# Editing a minibinder against a Pseudonocardia anti-anti-sigma factor

The starting design was a helical minibinder of 93 residues, set against an anti-anti-sigma factor from Pseudonocardia (possibly one domain of it). All structures and binding changes here came from computational prediction, not from measurement.

Target: MLLNEPTVVCTPTRDGRCAILSVGGEVDLATLPRFRRALVPVLDAASVLVVSLDDVGHLSAAGVRFLEEIRAVKEDQGGGLLLQCGEHRPARLVLQALGIPVITELPISLRSGASVTPP

Starting design: SVEERIDSFLKELPEEAPKLSREENVKSISSFFKANGEGDDDFLKLFLKRFLKFVPKLNSKQREILVDLVDRVFGDKDLSDEVRDVYPEVLRQ

Structure prediction before any mutation:
Amino acid sequence: MLLNEPTVVCTPTRDGRCAILSVGGEVDLATLPRFRRALVPVLDAASVLVVSLDDVGHLSAAGVRFLEEIRAVKEDQGGGLLLQCGEHRPARLVLQALGIPVITELPISLRSGASVTPP
Amino acid sequence: SVEERIDSFLKELPEEAPKLSREENVKSISSFFKANGEGDDDFLKLFLKRFLKFVPKLNSKQREILVDLVDRVFGDKDLSDEVRDVYPEVLRQ
């Protein structure tokens, strides 16, 4: 296994309308072909995909443009693609610099083990 | 001058970068920063401004590669507001 190779782990949500795609490794111009190969097989896992970038070690502008292309494809199919990235994660800087909308935390309805639990 | 050192570095980079791995290129750029500006926001801002003036001299492939390298080097840094005013334009190249 190559160090920092991009990975994608797909976790469908309980309602079946969404899937969380957890991305790891580094996504840049050099690794983008491998990222595409990891991502393409799971693009149809749900009509709405939430791409979590919390575990990405580095995300380049080229990677962002690729994800925006995928968003456009999903939206053309009647679905969608949301990007999730925590405030202090390595990928946050490029997303903020390019003005890309992101959600900071996964919606409660999409979190594993999430339920109506008192505080 | 610092500008002359930056310009000289940038002039060689498009021809030298394809000869090196991505990690070697990142290390080379980081070493250049350490030797000339080690944590100095004025240096970082100047580097980005000179880079932007240099971009028109690059063909499409060279631009894509060099922007990606600069992106990687600056992606690990805690950038001041002054540097952040210039940095997004580099990413858009």
């Amino acid at each position: 296994m190559l160090l920092n190779e991009p990975t994608v782990v797909c976790t469908p949500t309980r309602d079946g309308r969404c899937a969380i795609l957890s991305v790891g490794g580094e996504v840049d111009l050099a690794t983008l072909p491998r990222f595409r190969r990891a991502l393409v097989p799971v693009l149809d896992a749900a009509s709405v995909l939430v791409v979590s970038l919390d575990d990405v070690g580095h995300l380049s502008a080229a990677g962002v443009r690729f994800l925006e292309e995928i968003r456009a494809v999903k939206e053309d199919q009647g679905g969608g693609l949301l990007l999730q990235c925590g405030e202090h994660r390595p990928a946050r800087l490029v997303l903020q610099a390019l003005g890309i909308p992101v959600i900071t935390e996964l919606p409660i309805s999409l979190r594993s083990g999430a339920s109506v639990t008192p505080p | 001058s610092v500008e002359e050192r930056i310009d000289s570095f940038l002039k060689e980079l498009p021809e030298e970068a394809p000869k090196l791995s991505r990690e070697e290129n990142v290390k080379s750029i980081s070493s250049f920063f350490k030797a000339n500006g080690e944590g100095d926001d004025d240096f970082l801002k100047l580097f980005l401004k000179r880079f932007l003036k240099f971009v028109p001299k690059l063909n499409s492939k060279q631009r894509e590669i060099l922007v990606d390298l600069v992106d990687r080097v600056f992606g690990d840094k805690d950038l001041s507001d002054e540097v952040r005013d210039v940095y997004p334009e580099v990413l858009r190249q």

The binder's helix 4 lay across the target's loops. Its Glu64 and Asp68 rested on target Leu29, Asp71 on target Ser60, and Arg72 on target His58, with a salt bridge to target Glu26. From helix 2, Arg22 paired with target Asp28. On helix 5, Tyr87, Pro88 and Leu91 met a helical, nonpolar patch formed by target Leu93, Val94, Ala97 and Leu98.

Each step edited the running best, initially this design, and was compared with it.

## Pro88 to Phe

The binder's Pro88, in helix 5, lay against target Ala97. Scoring Pro88 to Phe suggested poorer binding, and the edit was dropped. The variant could not be placed reliably, leaving no contacts to explain the result.

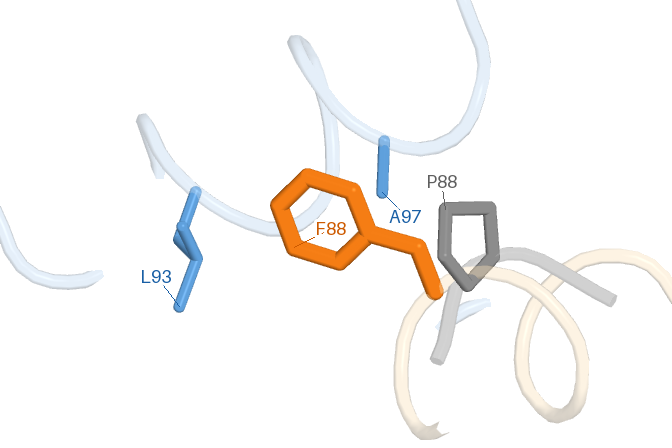
Pro88 to Phe near target Leu93 and Ala97, with the old side chain gray, the new one orange and the target's residues blue. Here and below, any dashes link polar atoms that lie close in one sampled model; only those that persist from model to model count as bonds in the text.

## Glu64 to Asp, Arg72 to Leu and Arg92 to Gln

In the binder, Glu64 touched target Leu29, Arg72 met target Glu26 and His58, and Arg92 in helix 5 grazed target Ala97 and Leu98. With these edits, the predicted hold on the target loosened, and none was kept. No dependable binding geometry emerged. Leucine cannot form arginine's salt bridge, but the loss could not be assigned to one edit.

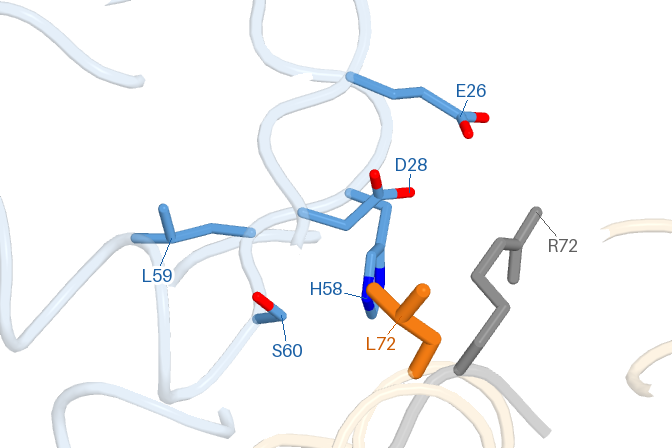
Arg72 to Leu, overlaid on the earlier design's pose, near target Glu26, Asp28 and His58.

## Arg22 to Tyr

The binder's Arg22 lay against target Asp28 and formed a salt bridge with it. Introduced here, Arg22 to Tyr was a large predicted improvement and gave a new running best.

Tyr22 covered target Asp28 and Ala30, while the binder's Arg72 took over the salt bridge to Asp28. The binder's Asp68 was no longer close to that like charge, although Asp71 lost a hydrogen bond to the backbone of target Ala61. The ring probably added packing while leaving the acid a positive partner.

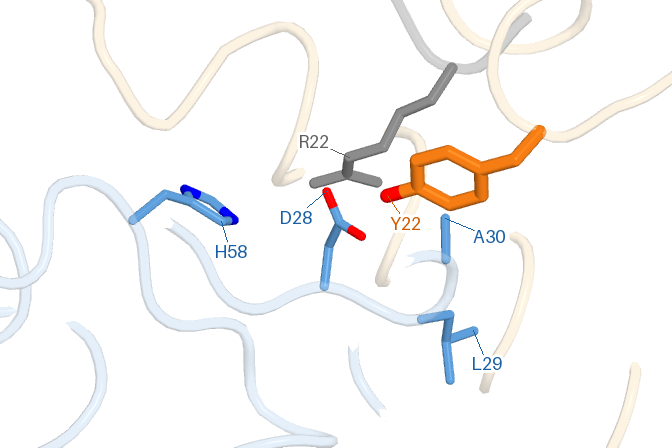
Arg22 to Tyr beside target Asp28, Leu29 and Ala30.

## Glu23 to Lys

The binder's Glu23, in helix 2, had no lasting contact with the target. Scoring Glu23 to Lys suggested essentially unchanged binding, so the running best stood. Lys23 also made no lasting contact, which probably explains why reversing the charge mattered little, despite added contacts at the binder's Asp68 and Asp71.

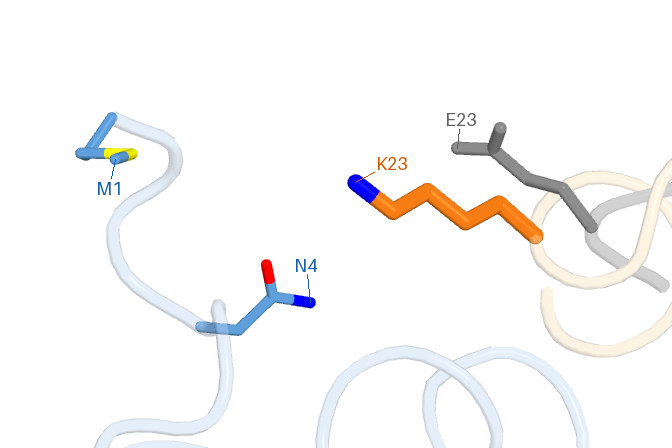
Glu23 to Lys, with target Met1 and Asn4.

## Asp71 to Gln

In the running best, Asp71 hydrogen-bonded to target His58. With Asp71 to Gln, the predicted hold tightened greatly, and the edit was carried forward.

Gln71 lay against target His58 and Ser60 and hydrogen-bonded to the backbone of target Leu59 and Ala61. Glutamine is longer than aspartate, and its neutral amide both donates and accepts hydrogen bonds, which probably suited this exposed backbone.

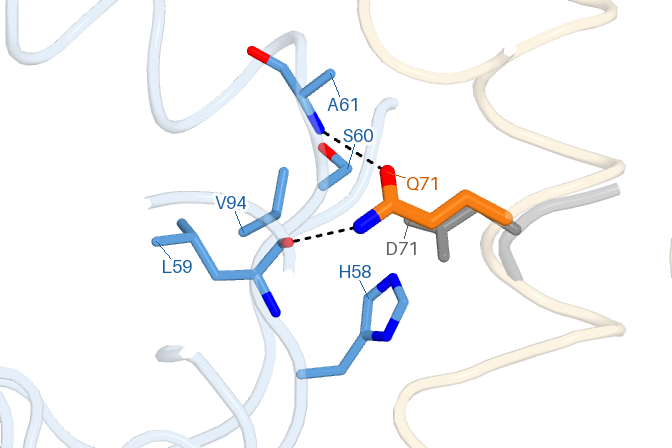
Asp71 to Gln among target His58, Leu59, Ser60 and Ala61.

## Arg72 to Lys

The binder's Arg72 formed salt bridges with target Glu26 and Asp28 and packed against Asp28 and His58. In this background, Arg72 to Lys was a large predicted setback and was discarded.

Lys72 kept both salt bridges and the His58 contact but stopped packing against Asp28, and the binder's Arg92 left target Leu98. Arginine's broad, flat tip may have fitted better here, though the contact changes were small for such a loss.

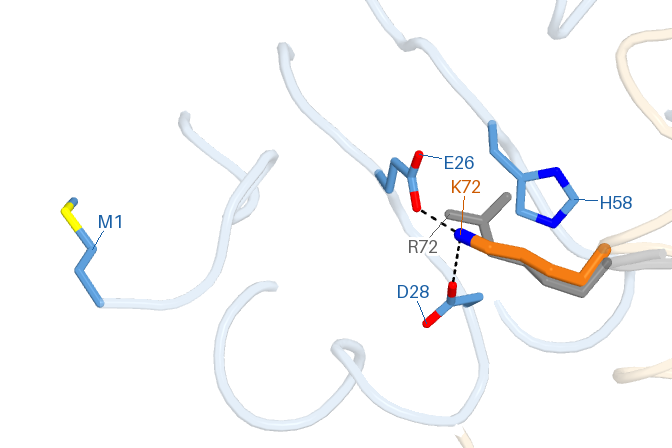
Arg72 to Lys facing target Glu26, Asp28 and His58.

## Tyr22 to Arg, Arg72 to Tyr and Arg84 to Leu

The binder's Tyr22 covered target Asp28 and Ala30, Arg72 paired with both target acids, and Arg84 in helix 5 brushed target Leu93. Scoring the three edits suggested much poorer binding, and they were dropped.

Arg22 now bridged target Glu26 and Asp28, Tyr72 touched only target His58, and Leu84 made no persistent contact. The binder's Glu64 gained a salt bridge to target Arg65, but Gln71 lost its His58 contact and Arg92 its hydrogen bond to target Ala97. Pairing the acids was apparently not enough, though no single edit could be blamed.

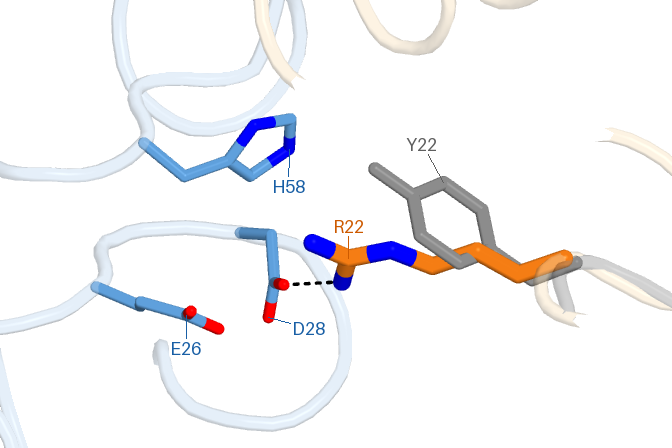
Tyr22 to Arg, with the old binder overlaid on the new pose, near target Glu26, Asp28 and His58.

## Glu64 to Ile

The binder's Glu64 rested on target Leu29. With Glu64 to Ile, the modelled hold loosened sharply, and the running best stayed.

Ile64 still touched Leu29, but the binder shifted, costing Arg72 its packing against target Asp28 and Arg92 its contact with target Leu98. Isoleucine looks a natural partner for leucine, yet its branched shape may have disturbed the seating of this particular design.

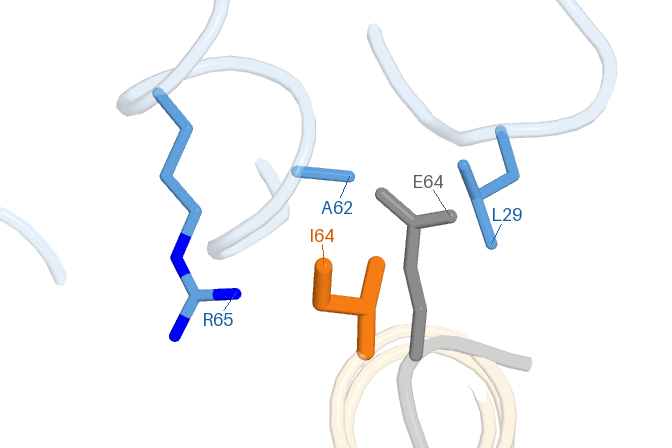
Glu64 to Ile near target Leu29, Ala62 and Arg65.

## Phe33 to Leu

The binder's Phe33, in helix 2, did not engage the target. Introduced here, Phe33 to Leu was predicted to be roughly neutral and was not retained. Leu33 also stayed off the interface. The binder's Leu91 gained target Leu93 while Pro88 lost target Ala97, perhaps an even trade.

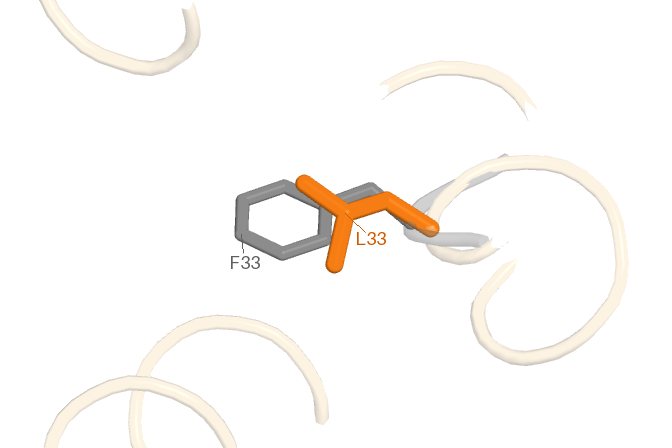
Phe33 to Leu, with no target residue near enough to draw.

## Glu64 to Leu, Gln71 to Arg and Arg92 to Glu

In the binder, Glu64 touched target Leu29, Gln71 bonded to the backbone of target Leu59 and Ala61, and Arg92 bonded to that of target Ala97 while touching Leu98. Scoring this combination suggested far poorer binding, and it was set aside. The complex had no trustworthy arrangement, and with three contacts altered at once the cause was unclear.

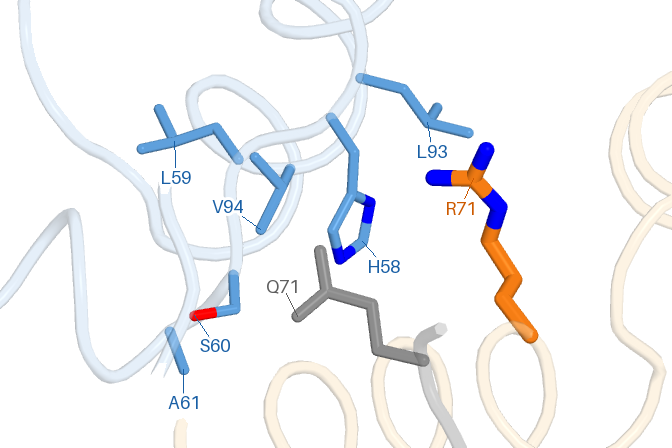
Gln71 to Arg near target His58, Leu59, Ser60 and Ala61.

## Gln71 to Arg

Besides its backbone hydrogen bonds, the binder's Gln71 packed against target His58 and Ser60. With Gln71 to Arg alone, the predicted hold loosened greatly, so glutamine stayed.

Again the binder could not be placed reliably. Arginine is longer and its side chain donates hydrogen bonds without accepting them, so it probably could not replace the amide. This edit alone could have accounted for the preceding loss.

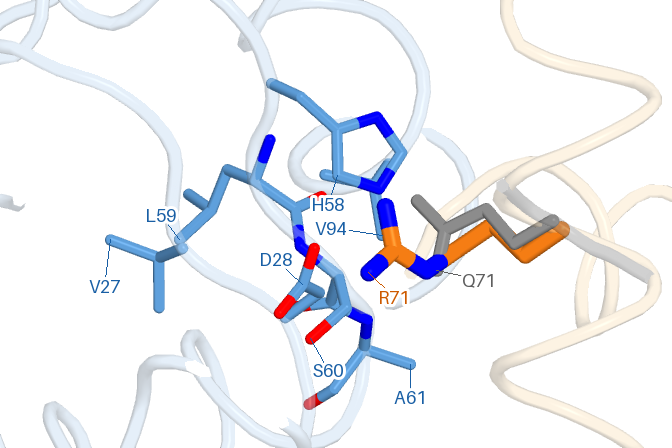
Gln71 to Arg, overlaid on the earlier design's pose, near target His58, Leu59, Ser60 and Ala61.

## Asp68 to Lys

The binder's Asp68 touched target Leu29 and hydrogen-bonded to its backbone and to target Ser60. Introduced here, Asp68 to Lys was a severe predicted setback and was dropped. No convincing pose remained. A long, positive side chain presumably could not stand in for a short hydrogen-bond acceptor.

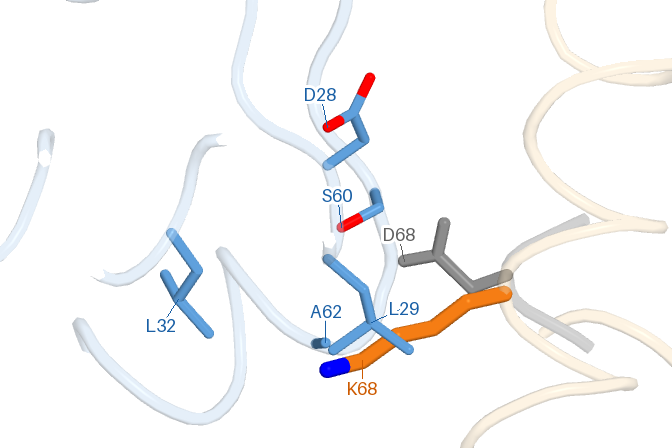
Asp68 to Lys, overlaid on the earlier design's pose, near target Asp28, Leu29 and Ser60.

## Arg92 to Tyr

The binder's Arg92 hydrogen-bonded to the backbone of target Ala97 and lay against target Leu98. Scoring Arg92 to Tyr suggested much poorer binding, so arginine remained. The variant's placement was uncertain, but a stiff ring may have been unable to reach the backbone as flexible arginine did.

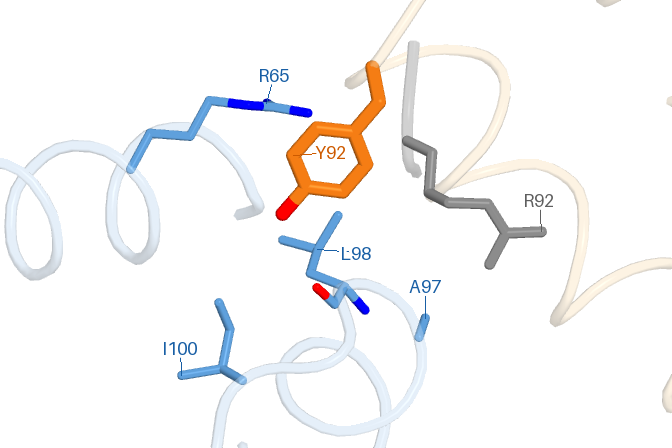
Arg92 to Tyr, overlaid on the earlier design's pose, near target Arg65, Ala97 and Leu98.

## Arg84 to Leu

The binder's Arg84 made only glancing contact with target Leu93. With Arg84 to Leu, the computed hold loosened markedly, and the edit was discarded. The variant found no reliable pose, an effect that so faint a contact did not explain.

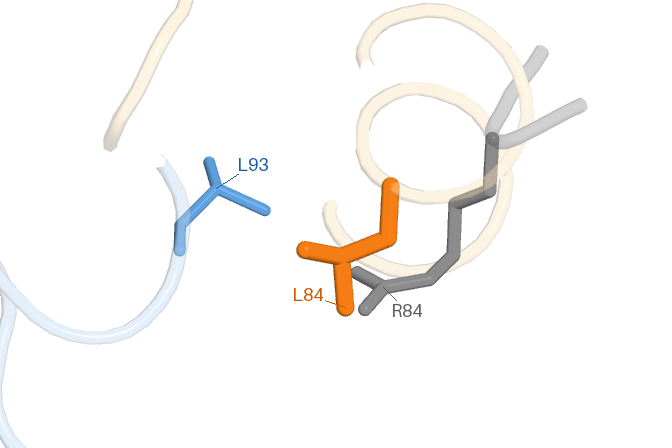
Arg84 to Leu near target Leu93.

## Asp68 to Asn

The binder's Asp68 linked the backbone of target Leu29 with target Ser60. Introduced here, Asp68 to Asn was a large predicted setback and was not kept.

Asn68 still touched Leu29 and bonded to Ser60, but the backbone hydrogen bond disappeared, as did the packing of the binder's Arg72 against target Asp28. Together with the lysine result, this suggested a need for both accepting oxygens of the carboxylate.

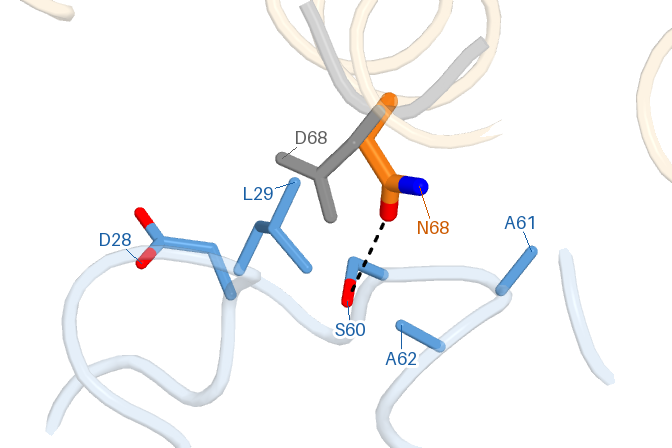
Asp68 to Asn near target Asp28, Leu29 and Ser60.

## Glu64 to Asp

The binder's Glu64 lay against target Leu29. Scoring Glu64 to Asp suggested poorer binding, and glutamate stayed. Asp64 formed a salt bridge with target Arg65 but left Leu29, so the new charge pair apparently did not repay the lost packing.

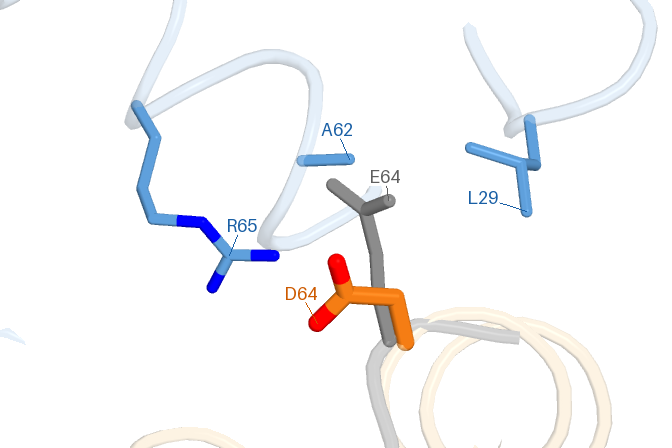
Glu64 to Asp near target Leu29 and Arg65.

## Leu20 to Gln, Lys45 to Ile and Pro88 to Phe

The binder's Leu20, in a loop, and Lys45, in helix 3, had no regular target contacts, while Pro88 touched target Ala97. With these edits, the predicted hold tightened, and all three entered the running best.

Gln20 and Ile45 stayed off the interface, whereas Phe88 spread over target Leu93, Gln96 and Ala97. That wider packing may have helped, but Phe88 alone had lowered predicted binding in the starting design. Its value may have depended on Tyr22 and Gln71, or the companion edits may have supplied the gain.

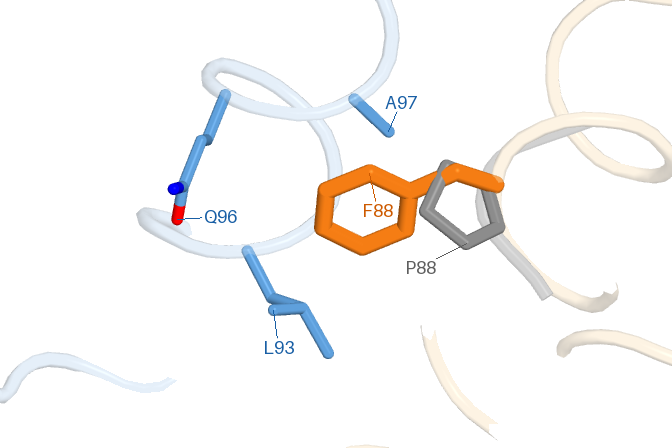
Pro88 to Phe beside target Leu93, Gln96 and Ala97.

## Glu38 to Ile, Glu64 to Ile and Arg72 to Lys

The binder's Glu38 sat in a loop without engaging the target, Glu64 touched target Leu29, and Arg72 paired with target Glu26 and Asp28. Introduced together, these edits were predicted to be about neutral, leaving the running best in place.

Ile38 made no lasting contact, Ile64 kept Leu29, and Lys72 kept both salt bridges but not the packing against Asp28. The binder's Leu91 lost a backbone hydrogen bond to target Arg65. Ile64 and Lys72 had each been costly earlier, so their effects seemed to depend on context, in a way the contacts did not explain.

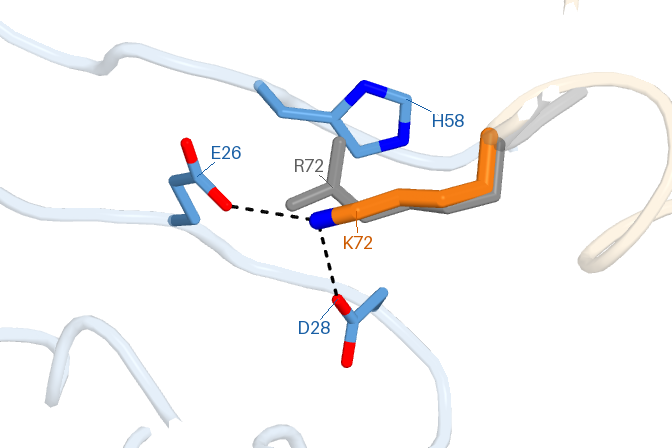
Arg72 to Lys near target Glu26, Asp28 and His58.

## The final design and what the target wants

The best design overall carried Leu20 to Gln, Arg22 to Tyr, Lys45 to Ile, Asp71 to Gln and Pro88 to Phe. It had a confidently modelled interface and was predicted to bind far better than the start.

Final design: SVEERIDSFLKELPEEAPKQSYEENVKSISSFFKANGEGDDDFLILFLKRFLKFVPKLNSKQREILVDLVQRVFGDKDLSDEVRDVYFEVLRQ

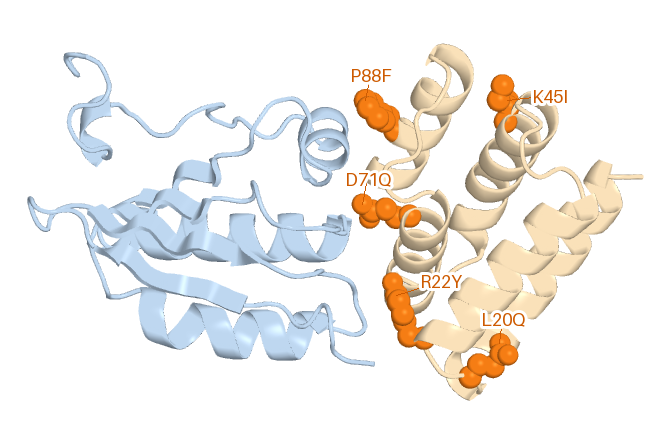
The final complex, with the target pale blue, the binder pale orange and the side chains that differ from the start as orange spheres.

Against the target's loops, the predictions favored a short carboxylate at binder position 68, bonding to target Leu29 and Ser60, and a glutamine amide at 71, reaching the backbone of target Leu59 and Ala61. They also favored an aromatic ring at 22 over target Asp28 and Ala30, and a positive side chain at 72, most dependably arginine, for target Glu26 and Asp28. At 64, glutamate was the most reliable partner for target Leu29.

On the target's nonpolar helix, the favored design laid Tyr87, Phe88 and Leu91 across the surface, with Arg92 bonding to the backbone of target Ala97, though the benefit of Phe88 was never isolated. The predictions argued against lysine or asparagine at binder position 68, arginine at 71, aspartate at 64, tyrosine at 92 and leucine at 84. Isoleucine at 64 and lysine at 72 were tolerated only in one later combination, so both call for caution.